Tuning a nanobody against a HEPN domain protein

The target is a HEPN domain-containing protein from Bacteroidia, and the sequence used here may be just one domain of it. The binding site is a mostly helical surface, with a little loop at its edge, where hydrophobic and charged side chains lie close together.

The target sequence: MKQTTKDWLTAAEDDLLAAKKLAGEDRLTNVAAFHCQQCLEKCFKAVIEEQGKPSIKSHDLLRLQLNANIQLKEPETILLGIINEVYIDTRYPGDLGLLPHGKPTRSEIEAFILFCDTIFTHLMEQLTTE

The starting binder, a nanobody of 123 residues: QVQLVESGGGLAQAGGSLRLSCAASGRTSGSYVMAWFRQPPGKEREFVAAGIFIFGITYYADSVKGRFTISRDNAKNTVYLQMNSLKPEDTAVYYCAAGPFFLGLERGEADYWGQGTQVTVSS

Co-folded model of the target and the binder:
């Protein structure tokens, strides 16, 4: 595994830890969701880096997932899209274009974190066995 | 501990309907996916349907799409499988399962399993 790939994965793990630290704070669920998106973005960028592909300046998790050629089942792709939309909303505070459900609940953030942890662990294993 | 108890199985005619229930007792925190599997006679257990209900996400095996619907009653902590347009090949023991996320659960890697309920569809 390249050092630059390791650097992306280390940064992704830091975002996952940040999300976990914030998970208990009702007021900060949007901030926790931001870190969940950042974790996944950096995971996908790590895969793209290890493949020797050009870096992509994007925050779009669905675009990054496709470029990294990461295979997900339909429910996981839908969840990826939900996290992507929450990230967009946290960048543009206000009522326009908000989630159908408003801010993420604590339970939703816990689910996002477990999804991020699952993806991070899966990709770490995949990249270290090659 | 979590216990999953299936009910609602039985005998149905082809073209008929059945509704399976899966009552969960105990804490299911960390088990965000609820699913149905089935084991036809003489075959391996196969995936039927799953839901990540906190997000309103559902997913179905191709063989049951449009005929089966998975749903949840949060107040009763119960998951349902509505089975319409039943076919003889739907005959199986149906299992409720719970696990963290779909990567493992579709492959039959679930944290918790029910005892199963028999569904028999005659022609």
């Amino acid at each position: 595994m390249k050092q630059t790939t390791k650097d992306w994965l280390t940064a992704a793990e830091d975002d996952l830890l940040a999300a976990k630290k914030l998970a208990g704070e009702d007021r900060l669920t949007n901030v926790a969701a931001f870190h969940c998106q950042q974790c996944l973005e950096k995971c996908f960028k790590a895969v793209i880096e290890e493949q020797g592909k050009p870096s992509i300046k994007s925050h779009d998790l669905l675009r990054l997932q496709l470029n990294a050629n990461i295979q997900l089942k339909e429910p996981e792709t839908i969840l990826l899209g939900i996290i992507n939309e929450v990230y967009i909303d946290t960048r543009y505070p206000g009522d326009l274009g908000l989630l159908p459900h408003g801010k993420p609940t604590r339970s939703e953030i816990e689910a996002f974190i477990l999804f991020c942890d699952t993806i991070f662990t899966h990709l770490m294993e995949q990249l270290t066995t090659e | 501990q979590v216990q999953l108890v299936e009910s609602g199985g039985g005998l149905a005619q082809a073209g008929g309907s059945l509704r399976l229930s899966c009552a969960a007792s105990g804490r299911t925190s960390g088990s965000y996916v609820m699913a149905w599997f089935r084991q036809p006679p003489g075959k391996e257990r196969e995936f039927v349907a799953a839901g990540i209900f906190i997000f309103g996400i559902t997913y179905y095996a191709d063989s049951v799409k449009g005929r089966f619907t998975i749903s949840r009653d949060n107040a009763k902590n119960t998951v349902y499988l509505q089975m319409n347009s039943l076919k003889p090949e739907d005959t199986a023991v149906y299992y409720c399962a719970a696990g963290p996320f779909f990567l493992g659960l579709e492959r039959g890697e679930a944290d918790y399993w029910g005892q199963g309920t028999q569904v028999t569809v005659s022609s």

All structures and binding outcomes here are computational estimates, and none has been measured. Each round alters the best design so far, called the reference, and is compared with it. Residues are numbered sequentially along each chain, with no antibody numbering scheme, and CDR1, CDR2 and CDR3 are the nanobody's binding loops.

Round 1 puts alanine in place of Ser31, a CDR1 residue with no lasting contact with the target. Here the substitution keeps predicted binding about steady. Alanine finds no regular partner either, so losing the hydroxyl probably matters little. The starting design remains the reference.

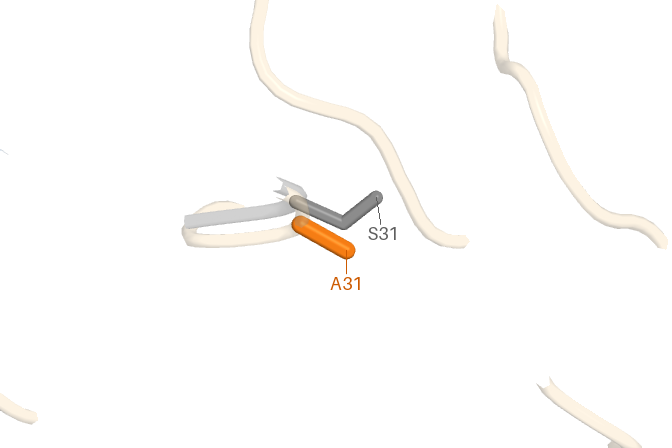
Alanine (orange) in place of Ser31 (gray), with target residues, blue in other close-ups, too distant to be drawn. Here and below, any dashes link polar atoms that lie close in one sampled model; a bond that most other predictions lack is treated as absent in the text.

Round 2 tries valine in place of Phe101, whose ring in CDR3 rests against the target's Phe115. Once valine is introduced, the modelled interaction persists essentially unaltered. Val101 meets both Phe115 and Thr118, suggesting that a smaller hydrophobic group can serve in this setting. The substitution is not kept.

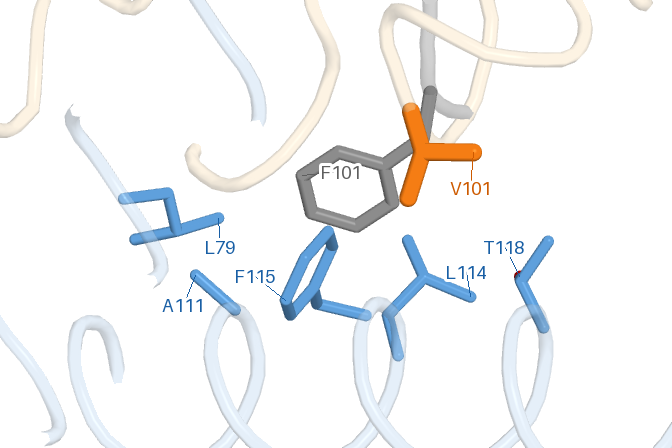
Valine in place of Phe101, near the target's Leu114, Phe115 and Thr118.

Round 3 combines alanine in place of Ser31 with serine in place of Leu103. Ser31 has no steady partner, while Leu103 in CDR3 lies against the target's Glu76 and makes a backbone hydrogen bond to it. As for this pair, the binder ends up binding better in the prediction, and both substitutions enter the reference.

Ser103 keeps the backbone bond and adds a further hydrogen bond to Glu76. Ala31 now meets the target's Ala111 and Leu114, and the binder's Phe101 reaches Ile119. A hydroxyl plausibly suits a carboxylate better than leucine does, but serine is not tested alone, so the gain belongs to the pair.

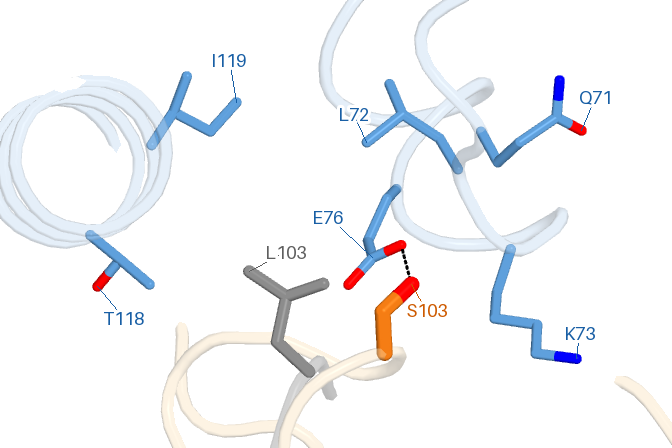
Serine in place of Leu103, with target residues including Leu72, Lys73 and Glu76.

Round 4 places leucine at the position of Ile52, a CDR2 residue that only grazes the target's Pro75. The leucine variant is predicted to gain affinity and becomes the reference. Leu52 brushes the target's Leu79 instead, and over in CDR1, Ser29 gains a hydrogen bond to the target's Glu110. With so little direct contact, the different branching may work by changing how the loops settle.

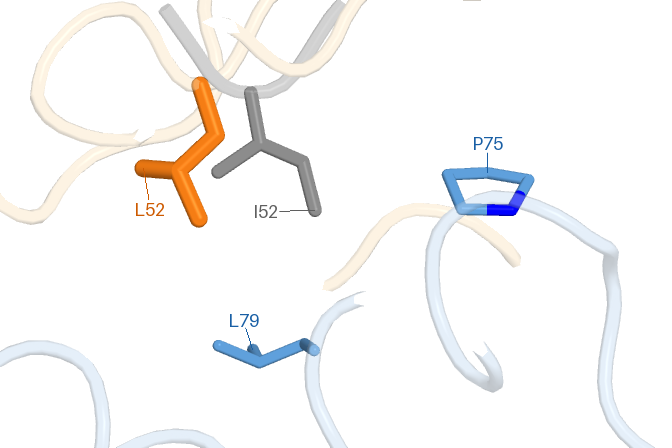
Leucine in place of Ile52, beside the target's Pro75 and Leu79.

Round 5 brings tyrosine in place of Ile54, which leans from CDR2 onto the target's Glu108. The expected effect on affinity is strongly detrimental, and isoleucine stays. The variant cannot be placed reliably on the target, so its contacts are unknown. One possibility is that the long, rigid side chain does not fit here.

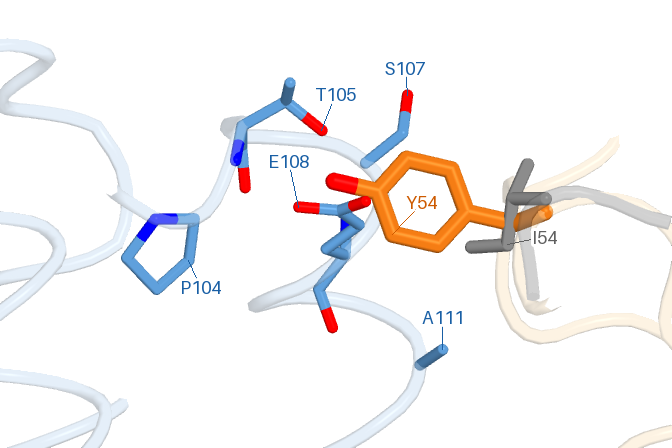
Tyrosine in place of Ile54, laid onto the earlier design's pose near the target's Ser107, Glu108 and Ala111.

Round 6 has aspartate in place of Glu106, the CDR3 residue that forms a salt bridge with the target's Lys73. Here the substitution leaves computed binding about level. Asp106 retains the bridge and sits against Lys73, as the binder's Tyr59 now does too. Either length of acidic side chain seems adequate, and the reference keeps glutamate.

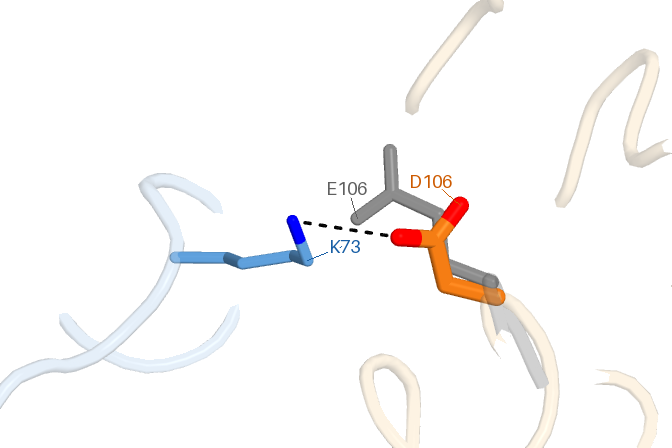
Aspartate in place of Glu106, next to the target's Lys73.

Round 7 puts aspartate in place of Gly104, a CDR3 position with no persistent target contact. Once aspartate is introduced, the predicted interaction strengthens, and this design becomes the reference. Asp104 forms a hydrogen bond with the target's His122. The likely benefit is that a carboxylate can accept a bond from the histidine ring, where glycine has no side chain to offer.

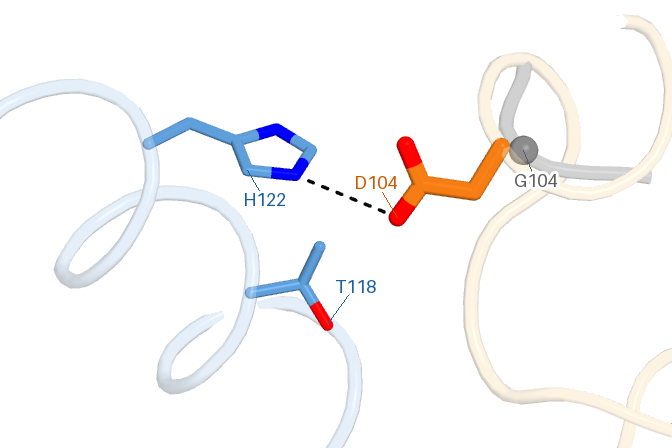
Aspartate in place of Gly104, with the target's Thr118 and His122.

Round 8 tries valine in place of Ile54, the CDR2 neighbour of the target's Glu108. As for valine, the binder ends up binding about as well as before in the model. Val54 holds on to Glu108 and also touches Ser107. Together with the tyrosine result, this suggests that the position suits a compact, branched side chain. The reference is unchanged.

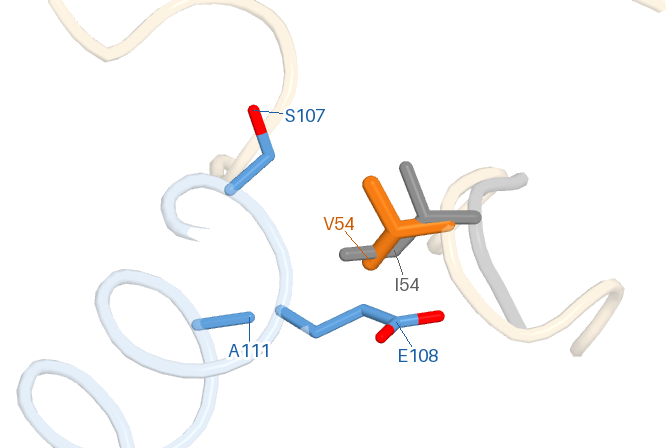
Valine in place of Ile54, near the target's Ser107, Glu108 and Ala111.

Round 9 installs leucine in place of both Phe101 and Ser103. By now Phe101 nestles among the target's Glu76, Phe115, Thr118, Ile119 and His122, while Ser103 hydrogen bonds to Glu76. The double leucine variant is expected to lose a great deal of affinity, and it is set aside.

Leu101 contacts only the target's Leu114 and Phe115, and Leu103 skims Lys73 with no bonds to Glu76. In CDR1, Ser29 loses its bond to Glu110 and Ala31 leaves Glu110 and Ala111, although the binder's Phe55 picks up Ala111. A poorer fit in CDR3 seems to spread across the interface, but the two substitutions cannot be judged separately.

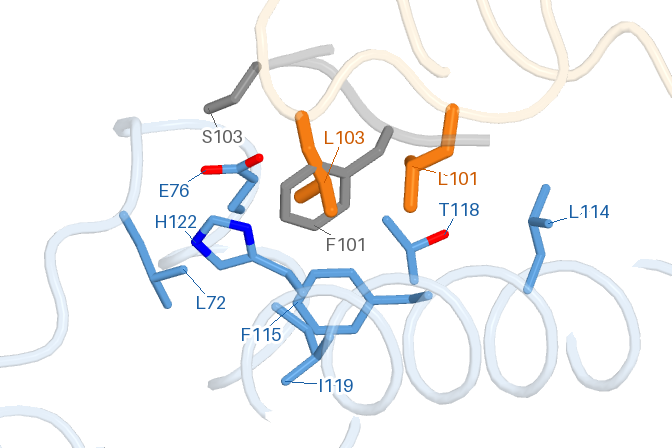
Leucines in place of Phe101 and Ser103, with target residues including Glu76, Leu114, Phe115 and His122.

Round 10 sets leucine in place of Pro100, which lies in CDR3 against the target's Leu114. The predicted effect on affinity is detrimental, so proline stays. Leu100 still meets Leu114, and the binder's Phe55 gains Ala111, but Tyr32 in CDR1 loses its own contact with Leu114. The larger side chain may displace that tyrosine, or the loop may miss proline's rigidity.

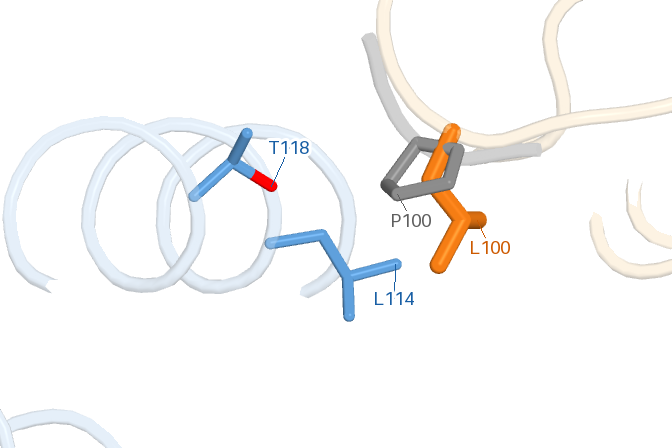
Leucine in place of Pro100, beside the target's Leu114 and Thr118.

Round 11 has threonine in place of Arg107, a CDR3 residue in only glancing contact with the target's His122. Here the substitution sharply lowers predicted binding, and arginine is retained. Thr107 has no steady partner on the target, while the binder's Phe55 gains Ala111. These small changes in contact do not explain so large a loss.

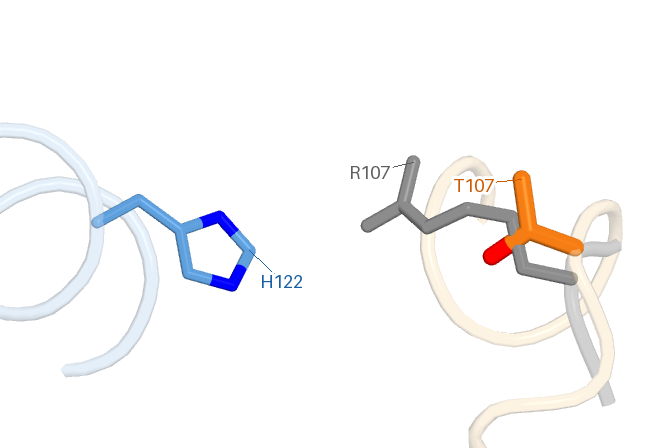
Threonine in place of Arg107, with the target's His122.

Round 12 puts phenylalanine in place of Ile57, which extends from CDR2 over the target's Pro75, Ile78 and Leu79. Once phenylalanine is introduced, the modelled interaction weakens greatly, and the reference stands.

Phe57 keeps only Ile78, and the nanobody shifts on the target. Its Val33, Phe55 and Tyr59 pick up the target's Pro75, Ala111 and Glu74, respectively, but Ser29 and Ala31 lose Glu110, and Tyr32 loses Leu114. The ring is probably too bulky for the spot that isoleucine fills, and making room for it may pull CDR1 away.

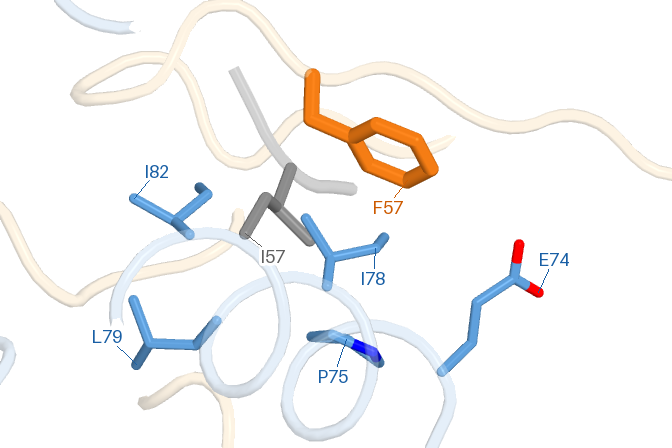
Phenylalanine in place of Ile57, among target residues including Pro75, Ile78 and Leu79.

Round 13 tries lysine in place of Phe55, the CDR2 ring seated among the target's Leu79, Ile82, Glu108 and Phe112. As for lysine, the binder ends up binding far worse by this computation, and the change is dropped. No trustworthy bound arrangement emerges. Despite the nearby glutamate, this patch is mostly hydrophobic, and trading a ring for a flexible, charged chain is probably costly.

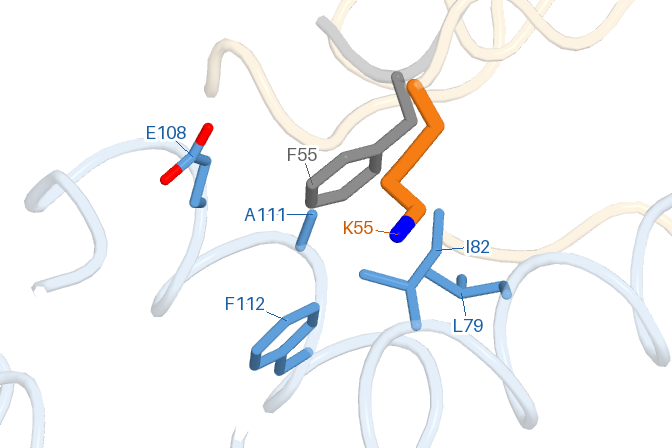
Lysine in place of Phe55, laid onto the earlier design's pose by the target's Leu79, Ile82, Glu108 and Phe112.

Round 14 brings proline in place of Leu52, which lightly brushes the target's Leu79. The proline variant is predicted to lose much of its affinity, so leucine remains. The model gives no dependable placement for it. Proline restricts the backbone and lacks an amide hydrogen, so it may distort CDR2, which would fit the idea that this position acts through loop shape.

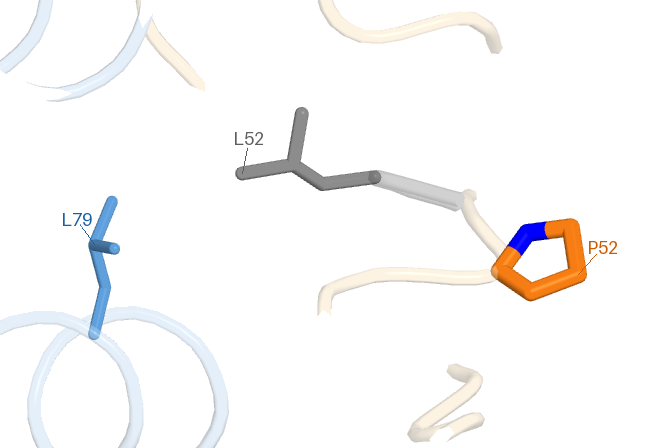
Proline in place of Leu52, laid onto the earlier design's pose beside the target's Leu79.

Round 15 pairs proline in place of Tyr59 with valine in place of Phe101. Tyr59 in CDR2 rests on the target's Pro75, and Phe101 touches Glu76, Phe115, Thr118, Ile119 and His122. The computed effect on affinity is severely detrimental, and neither substitution is kept.

The bound position is too uncertain for contacts to be read. Proline may disrupt the backbone, but valine is not cleared by its neutral result in round 2, because Phe101 has since acquired a broader set of partners.

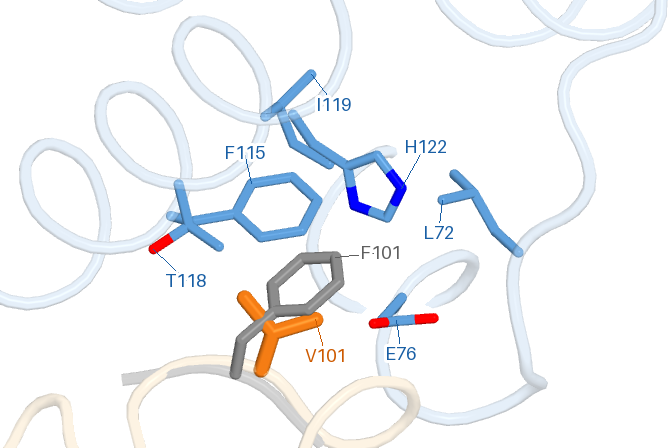
Valine in place of Phe101, with target residues including Glu76, Phe115, Ile119 and His122.

Round 16 has serine in place of Phe55, the residue set against the target's Leu79, Ile82, Glu108 and Phe112. Here serine lowers expected binding steeply and is not carried forward. The prediction settles on no convincing complex. A small polar side chain would presumably leave the hydrophobic patch uncovered.

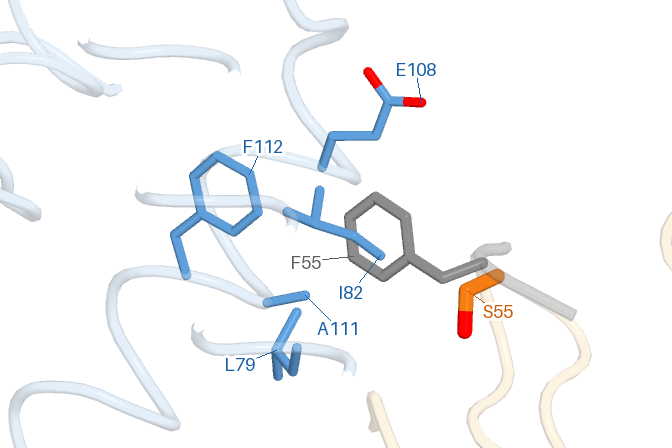
Serine in place of Phe55, laid onto the earlier design's pose near the target's Leu79, Ile82, Glu108 and Phe112.

Round 17 puts isoleucine in place of Phe55, at that same patch. Once isoleucine is introduced, the predicted interaction weakens greatly, and phenylalanine stays. Ile55 only grazes the target's Leu79, Ile82 and Glu108, and it misses Phe112. Alongside lysine and serine, this suggests that being hydrophobic is not enough, and that the reach and flat face of the ring matter.

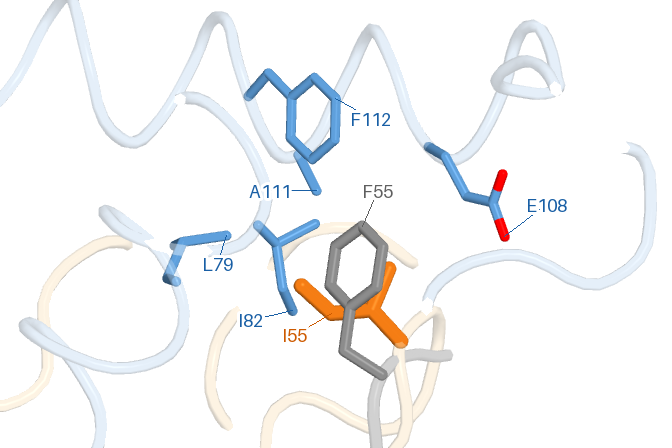
Isoleucine in place of Phe55, with the target's Leu79, Ile82, Glu108 and Phe112.

Round 18 tries leucine in place of Tyr32, which leans from CDR1 onto the target's Leu114. As for leucine, the binder ends up binding far worse in the model, and the substitution is discarded. Leu32 makes no lasting target contact, and the binder's Ser29 loses its hydrogen bond to Glu110. The tyrosine may both reach the target and brace the rest of its loop.

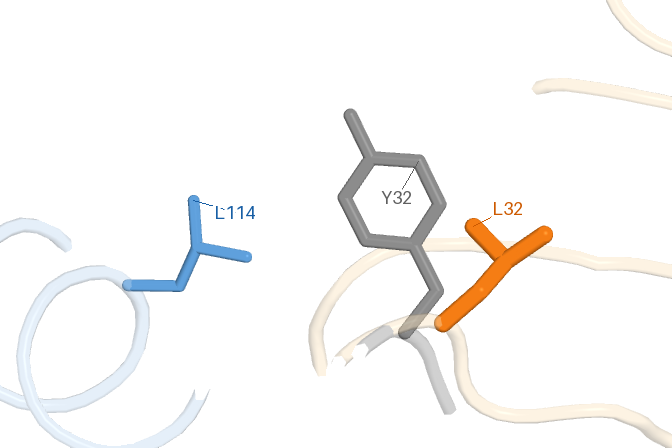
Leucine in place of Tyr32, next to the target's Leu114.

The best design overall is the reference from round 7, carrying alanine in place of Ser31, leucine in place of Ile52, serine in place of Leu103 and aspartate in place of Gly104. It is predicted to bind far better than the starting nanobody, and its interface is modelled with confidence.

The final sequence: QVQLVESGGGLAQAGGSLRLSCAASGRTSGAYVMAWFRQPPGKEREFVAAGLFIFGITYYADSVKGRFTISRDNAKNTVYLQMNSLKPEDTAVYYCAAGPFFSDLERGEADYWGQGTQVTVSS

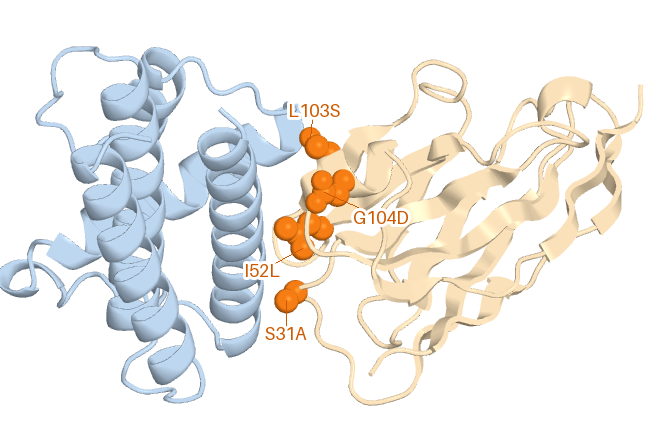
The whole final complex, with the target in pale blue, the binder in pale orange and the side chains that differ from the start as orange spheres.

Against this target, the predictions favor a closely fitted hydrophobic center. In CDR2, that means the aromatic Phe55 against the target's Leu79, Ile82 and Phe112, and the aliphatic Ile57 across Pro75, Ile78 and Leu79. Leucine is preferred at binder position 52, and isoleucine or valine serves at 54. The binder's Tyr32 and Pro100 share the target's Leu114, and its Tyr59 and Phe102 share Pro75. Phe101 covers the target surface around Phe115 and Ile119, although valine does about as well there in the starting design.

Around that center, the predictions favor matched polar partners: the binder's Ser29 for the target's Glu110, Asp104 for His122, and either acidic residue at 106 for Lys73. They also favor Ser103 for the target's Glu76, in combination with the small Ala31.

They argue against lysine, serine or isoleucine at binder position 55, bulky rings at 54 and 57, proline at 52, and leucine at 32 or 100. Leucines at both 101 and 103 are disfavored as a pair, as is proline at 59 with valine at 101. They also favor keeping Arg107, which, like Leu52, matters more to predicted binding than its faint contact with the target would suggest.